# A minibinder along the strands and helices of Pseudomonas RlmJ

Trp61 presented its broad indole ring from a strand of the target, the Pseudomonas 23S rRNA methyltransferase RlmJ. The starting minibinder laid its first helix across this ring and toward the target's Leu119, Leu122 and Leu126. Its third and fourth strands paired with the target's Arg2 to His6 and Arg24 to Asp30, respectively. All structures and outcomes here were computed from predictions of the interface, and none was measured.

Target sequence: RRVAVHLGEGWHVPRALLPVAEKRAVMLIDPPFEQLDEMKRCAVALKETIGRMRQTVAAIWYPIKDPRLLRRFYQDLAETGAPKLLRVELYVHPLDTPASLNGSGLAIANPPWGLEEELRELMPYLADKLGQTQGSWKMDWLIAE

Starting binder: MKLEFKYGNKKIEIVDDDGKGAVLIFRVDDEKKGPLVIIILLMSKKKIDKKHRKAKNKIIKLLFKHDDPAVALLLLSASS

A model of the two together, with the target as the first chain:
Amino acid sequence: RRVAVHLGEGWHVPRALLPVAEKRAVMLIDPPFEQLDEMKRCAVALKETIGRMRQTVAAIWYPIKDPRLLRRFYQDLAETGAPKLLRVELYVHPLDTPASLNGSGLAIANPPWGLEEELRELMPYLADKLGQTQGSWKMDWLIAE
Amino acid sequence: MKLEFKYGNKKIEIVDDDGKGAVLIFRVDDEKKGPLVIIILLMSKKKIDKKHRKAKNKIIKLLFKHDDPAVALLLLSASS
């Protein structure tokens, strides 16, 4: 086993590292989302990842705050070229609640076999346990096989 | 930001005083599935409420359950 750690922004990593000789890669993208362009950068990183290794398992963790940014983000995700892209979202406030963070999402390219079924078992539990007044969840394919 | 985790028998500490984040690259050998590279792009950690962090960790554990438990431990540590 080997581990490498690089401090700094990683937006160039797909272009610099992929394809890998191991022929299998798993990627998690988990930015703070403090700047407006970070959702676009996530979609670009995913597109570059898929373009260099089509079967990479790649996930983007993102906040559910601004519906306009989310609409653009989903459009950008649909254009990544991933063979499959699963969207799973958890809402901890009613969707009509003003202001802050209503929930979180995970966009998963090439999800491992069985993950969708496992998430269908997990997500109702999370929505019930973690919702404020009435939690909810959503899962669908942005890109179906 | 300060992130600590265990990888093999080593303790690894990452200090990101500038808040620019980190890139973690794990090269893993698996006799059954073959070699694998795990790439984690962590930007600056933001404080999130404990319930969101717990949900995130459970979902990510499902994602990586067949690959490398060190990734799951790293994500749990980063959520502290």
């Amino acid at each position: 086993r080997r581990v490498a750690v690089h401090l700094g922004e990683g937006w160039h990593v797909p272009r610099a590292l992929l394809p890998v000789a191991e022929k299998r890669a798993v990627m998690l993208i988990d930015p703070p989302f403090e700047q407006l362009d970070e959702m676009k950068r996530c979609a670009v990183a995913l597109k570059e990842t898929i373009g260099r290794m089509r079967q990479t398992v790649a996930a983007i963790w993102y906040p559910i705050k601004d519906p306009r940014l989310l609409r653009r983000f989903y459009q950008d995700l649909a254009e990544t070229g991933a063979p499959k892209l699963l969207r799973v979202e958890l809402y901890v406030h009613p969707l009509d609640t003003p202001a802050s963070l209503n929930g979180s999402g995970l966009a998963i390219a090439n999800p491992p076999w069985g993950l969708e079924e496992e998430l269908r078992e997990l997500m109702p539990y999370l929505a019930d346990k973690l919702g404020q007044t009435q939690g909810s969840w959503k899962m669908d394919w942005l890109i179906a096989e | 930001m300060k992130l600590e985790f265990k990888y093999g028998n080593k303790k690894i500490e990452i200090v990101d005083d500038d808040g620019k984040g980190a890139v973690l690259i794990f090269r893993v050998d698996d006799e059954k599935k073959g070699p694998l590279v795990i790439i984690i792009l962590l930007m600056s950690k933001k404080k999130i409420d404990k319930k969101h962090r717990k949900a995130k960790n459970k979902i990510i554990k499902l994602l990586f359950k067949h690959d490398d438990p060190a990734v799951a431990l790293l994500l749990l540590s980063a959520s502290s």

Each variant was compared with the template, the best design up to that point. Mutations always refer to the binder.

## The fourth strand and the helix

The first variant combined L41P and M43Y. Leu41 had made backbone hydrogen bonds with the target's Leu28 and Asp30 and touched Gly10, Val13 and Ile29, while Met43 lay by Trp11, Pro31 and Pro32. The result was a predicted loss. Tyr43 kept similar neighbours, but Pro41 gave up the hydrogen bonds and the Ile29 contact. Proline has no amide hydrogen, so broken strand pairing was a likely contributor.

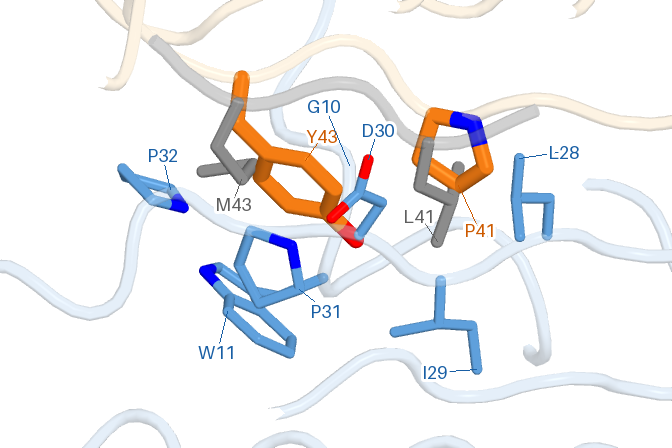
L41P and M43Y near the target's Trp11, Leu28 and Asp30, with old side chains in gray, new ones in orange and target residues in blue. Throughout, dashed lines are the polar contacts of just the one model drawn; a bond that most other predictions lack is treated as absent in the text.

I60M and L63A changed helix residues that had rested on the target's Leu28 and Pro112, respectively. This variant was less likely to bind, by the model, and could not be placed with confidence. Alanine may have left a hydrophobic gap, though methionine's part could not be separated.

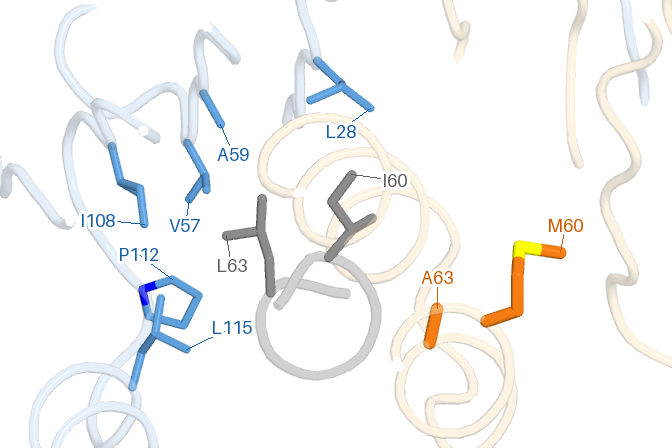
L63A and I60M, laid onto the earlier design's pose, near the target's Leu28, Val57 and Pro112.

Next, M43A and L63D replaced the methionine beside the target's Trp11 and the leucine against its Pro112. The predicted loss was large, again without a reliable pose. Plausibly, trimming one nonpolar contact and putting a charge into another cost too much.

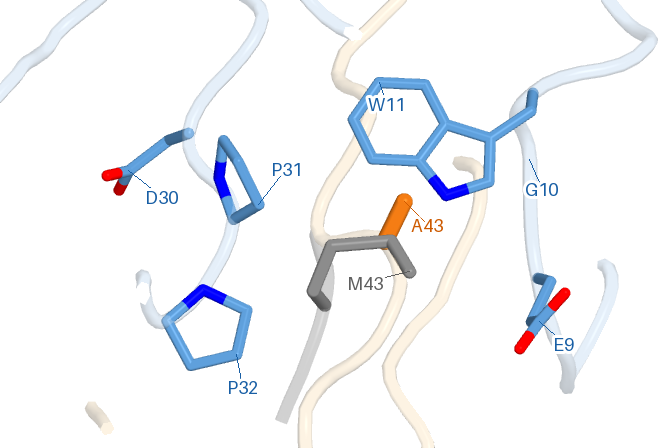
M43A beside the target's Trp11, Pro31 and Pro32.

## Around Arg24 and the target's N-terminal strand

K33V altered a loop lysine that leaned on the target's Arg24 and hydrogen-bonded to it through the backbone. Predicted binding was essentially unchanged, and the template stayed. Valine kept the hydrogen bond without the packing, suggesting that the lysine side chain added little.

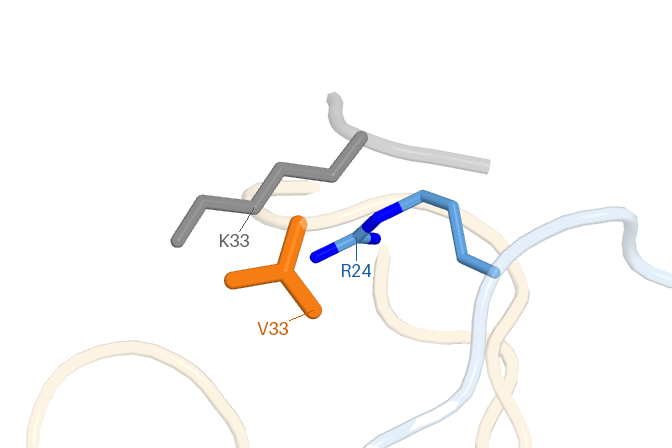
K33V next to the target's Arg24.

F26Y and R27F came together in the third strand. Phe26 had touched the target's Val3, while Arg27 paired with Arg2 and formed a salt bridge with Glu22. The model made this variant less likely to bind. Tyr26 still met Val3 and Phe27 retained the backbone pairing, but the salt bridge was gone, which may explain part of the loss.

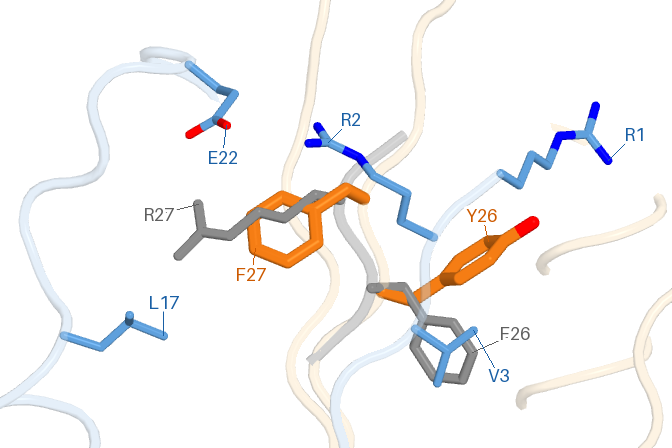
R27F and F26Y by the target's Arg2, Val3 and Glu22.

## Hydrophobic side chains on strands and helix

I40G removed a side chain lying on the target's Leu28, and L62F enlarged one against its Glu118 and Leu122. A predicted loss followed. Phe62 kept both partners, whereas Gly40 only grazed Leu28. Glycine also favors strands poorly, making it a reasonable, though unisolated, suspect.

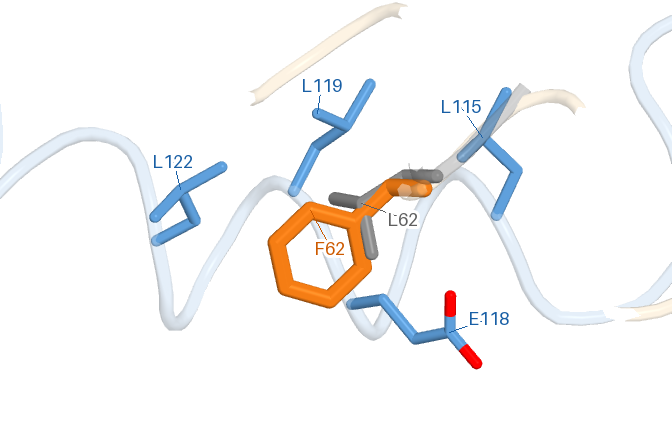
L62F facing the target's Leu115, Glu118, Leu119 and Leu122.

L24V and F26H changed the residues covering the target's Val5 and Val3, respectively. The pair was less likely to bind, by the model. His26 still reached Val3, but Val24 hardly met the target. Smaller or more polar side chains probably covered these valines less well.

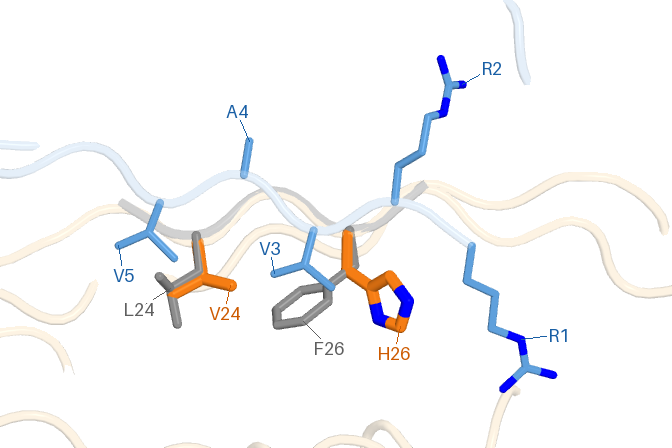
F26H and L24V along the target's Val3, Ala4 and Val5.

## Near the Gly8 to Trp11 loop

L41I stood alone, changing the leucine that paired with the target's Leu28 and Asp30 and touched Gly10, Val13 and Ile29. It brought a predicted gain and became the template. Isoleucine kept all those contacts, while the binder's Leu42 met the target's Asp30 and its Lys51 hydrogen-bonded to the Leu130 backbone. A β-branched residue may have steadied the strand while remaining long enough to reach Ile29.

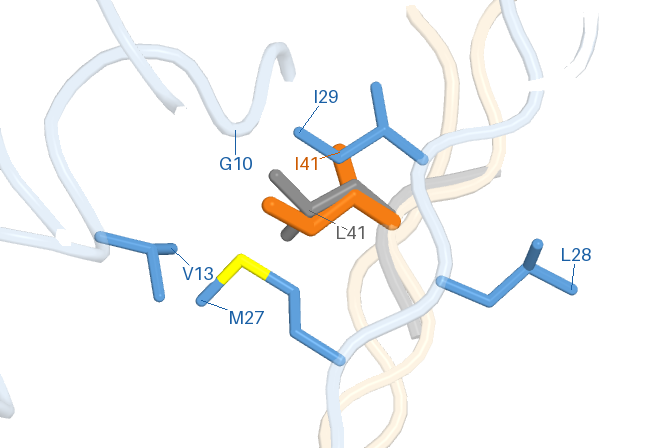
L41I among the target's Gly10, Val13 and Ile29.

I41V shortened that isoleucine, and I48W replaced a loop residue touching the target's Phe33. The variant was far less likely to bind, by the model. Val41 kept the strand pairing but lost Ile29, and Trp48 found no stable partner. The binder shifted, losing contacts with the target's Val3 and Val5. Either the missing reach or the added bulk could have been responsible.

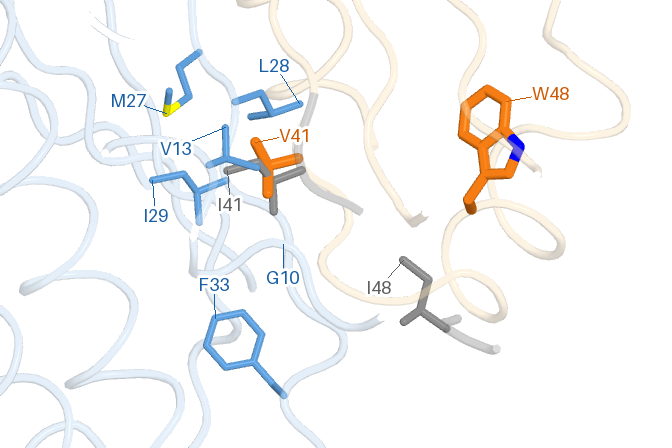
I41V and I48W with the target's Val13, Ile29 and Phe33.

G21A and L42K followed. Gly21 had shared a backbone hydrogen bond with the target's Gly8, and Leu42 had rested against its Asp30. This was a predicted gain, and both mutations entered the template. Ala21 bonded to Gly10 instead and touched Trp11. Lys42 only brushed Asp30, although its charge may have suited that acidic neighbour. Neither mutation could be credited alone.

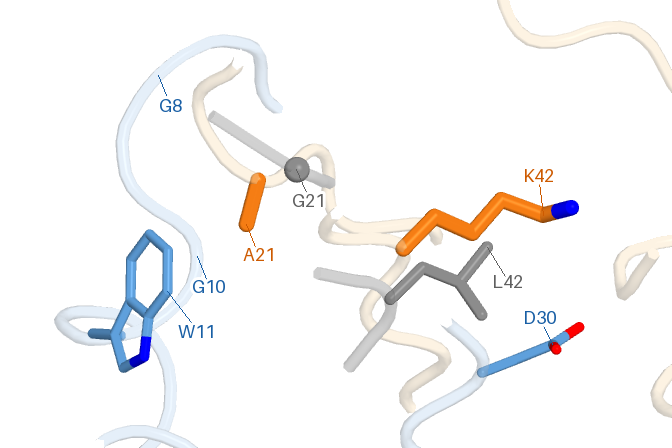
G21A and L42K near the target's Gly8, Gly10, Trp11 and Asp30, with the old binder laid onto the new pose.

## Trp61 and the target's helices

I48V shortened a residue that now lay between the target's Pro31 and Trp61, while S80I changed the terminal serine, which scarcely touched the target's Asp30. The model gave a loss. Val48 held Trp61 but not Pro31, and Ile80 made no lasting contact. Isoleucine may have fitted position 48 better than a smaller or much larger residue, though neither was tested alone.

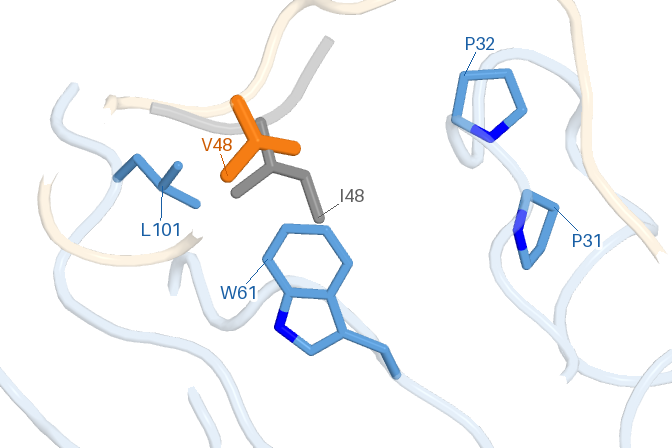
I48V near the target's Pro31, Trp61 and Leu101.

L62K replaced a leucine nestled among the target's Leu115, Glu118, Leu119 and Leu122. On its own, it caused a large predicted loss. Lysine retained only Leu122 and formed no salt bridge with Glu118. Despite that nearby acid, this patch apparently called for a hydrophobic side chain.

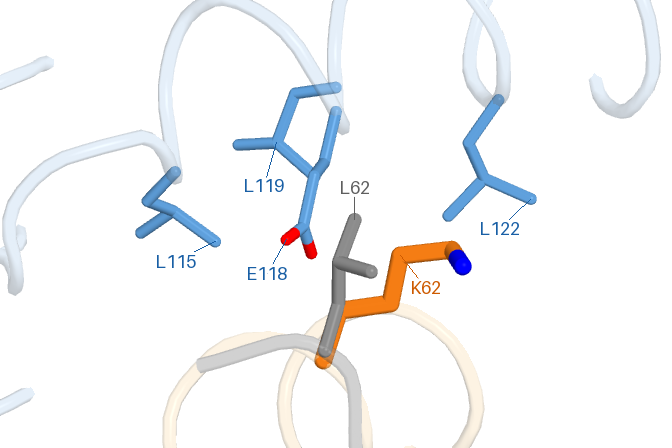
L62K opposite the target's Leu115, Glu118, Leu119 and Leu122.

R53K and K58A altered an arginine against the target's Trp61 and a lysine across its Leu122 and Leu126. The variant was about as likely to bind, by the model, and was not kept. Lys53 preserved the Trp61 contact, while Ala58 almost withdrew from the target, hinting that the packing at position 58 was dispensable.

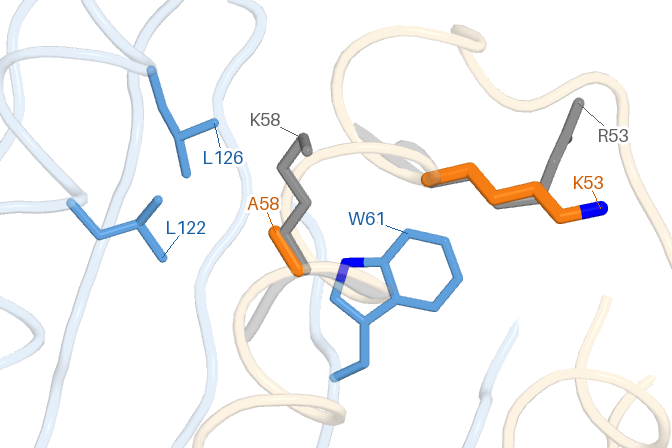
K58A and R53K by the target's Trp61, Leu122 and Leu126.

## The loops and the strand along Val26

A21G reversed the earlier mutation, removing the alanine that bonded to the target's Gly10 and touched Trp11. It came with I38V, at a residue only skimming the target's Val26. The variant was more likely to bind, by the model, and became the template. Gly21 returned to Gly8, and Val38 remained marginal. Elsewhere, the binder's Asp29 gained a salt bridge with the target's Arg2, which may have helped. Since predicted gains accompanied both directions of change at position 21, neither residue was clearly preferable there.

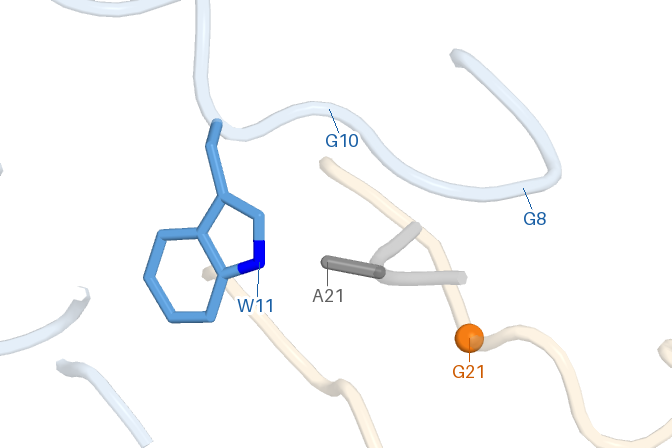
A21G beside the target's Gly8, Gly10 and Trp11.

H66K changed a loop histidine with no persistent target contact. The variant was much less likely to bind, by the model. Lys66 did form a salt bridge with the target's Glu118, while the binder's distant Tyr7 lost its hold on Arg2. The local contacts did not explain so large a loss.

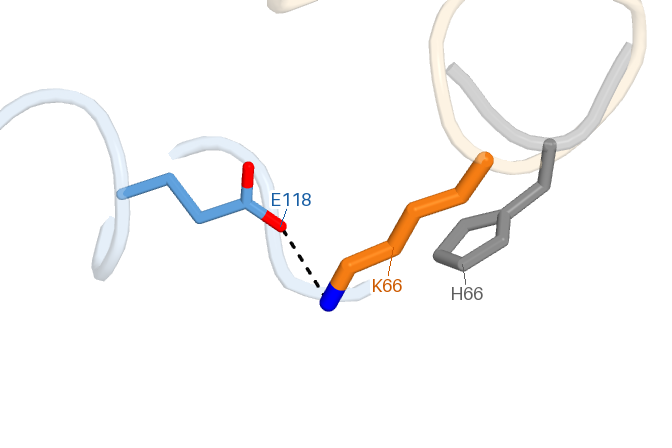
H66K near the target's Glu118.

V37A trimmed a valine that touched the target's Val20 and Glu22 and paired with Arg24 and Val26. The outcome was a predicted loss. Alanine kept the backbone bonds and Val20 but lost Glu22, and the binder's Ile25 left the target's Leu17. Valine's bulk and strand preference probably both mattered.

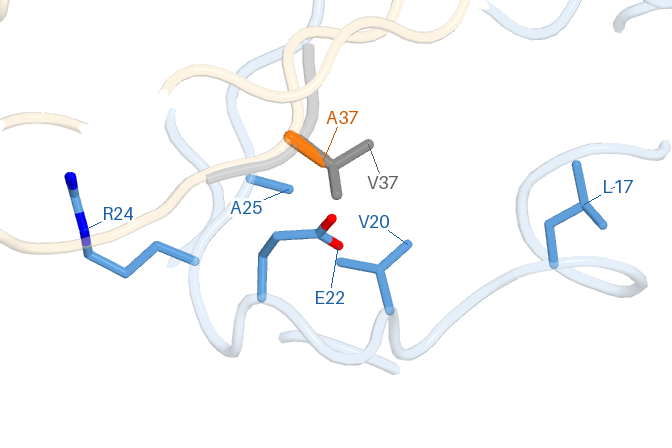
V37A among the target's Leu17, Val20 and Glu22.

## What the target favors

The best design carried I38V, L41I and L42K. By the model, it was far more likely to bind than the starting design, and its interface was predicted with confidence. In it, Lys42 formed a salt bridge with the target's Asp30.

Final binder: MKLEFKYGNKKIEIVDDDGKGAVLIFRVDDEKKGPLVVIIIKMSKKKIDKKHRKAKNKIIKLLFKHDDPAVALLLLSASS

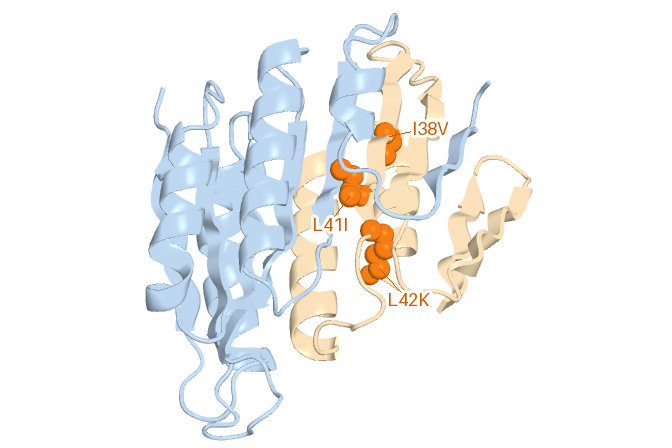
The final complex, with the target in pale blue, the binder in pale orange and side chains that differ from the start as orange spheres.

The predictions favored intact backbone pairing along both target strands, supported by hydrophobic side chains. On the binder, the clearest preferences were valine at 37, isoleucine at 41, and leucine at 62 against the target's helices. Paired mutations suggested, less firmly, keeping Leu24, Phe26, Ile40, Met43, Ile48, Ile60 and Leu63 for nonpolar packing, and Arg27 for the target's Glu22. Binder positions 33, 53 and 58 tolerated the changes tried.

The predictions argued against proline or glycine within the fourth strand, against shrinking well-packed side chains, and against charges at binder positions 62 and 63. They also disfavored lysine at 66, where even a new salt bridge came with a large predicted loss.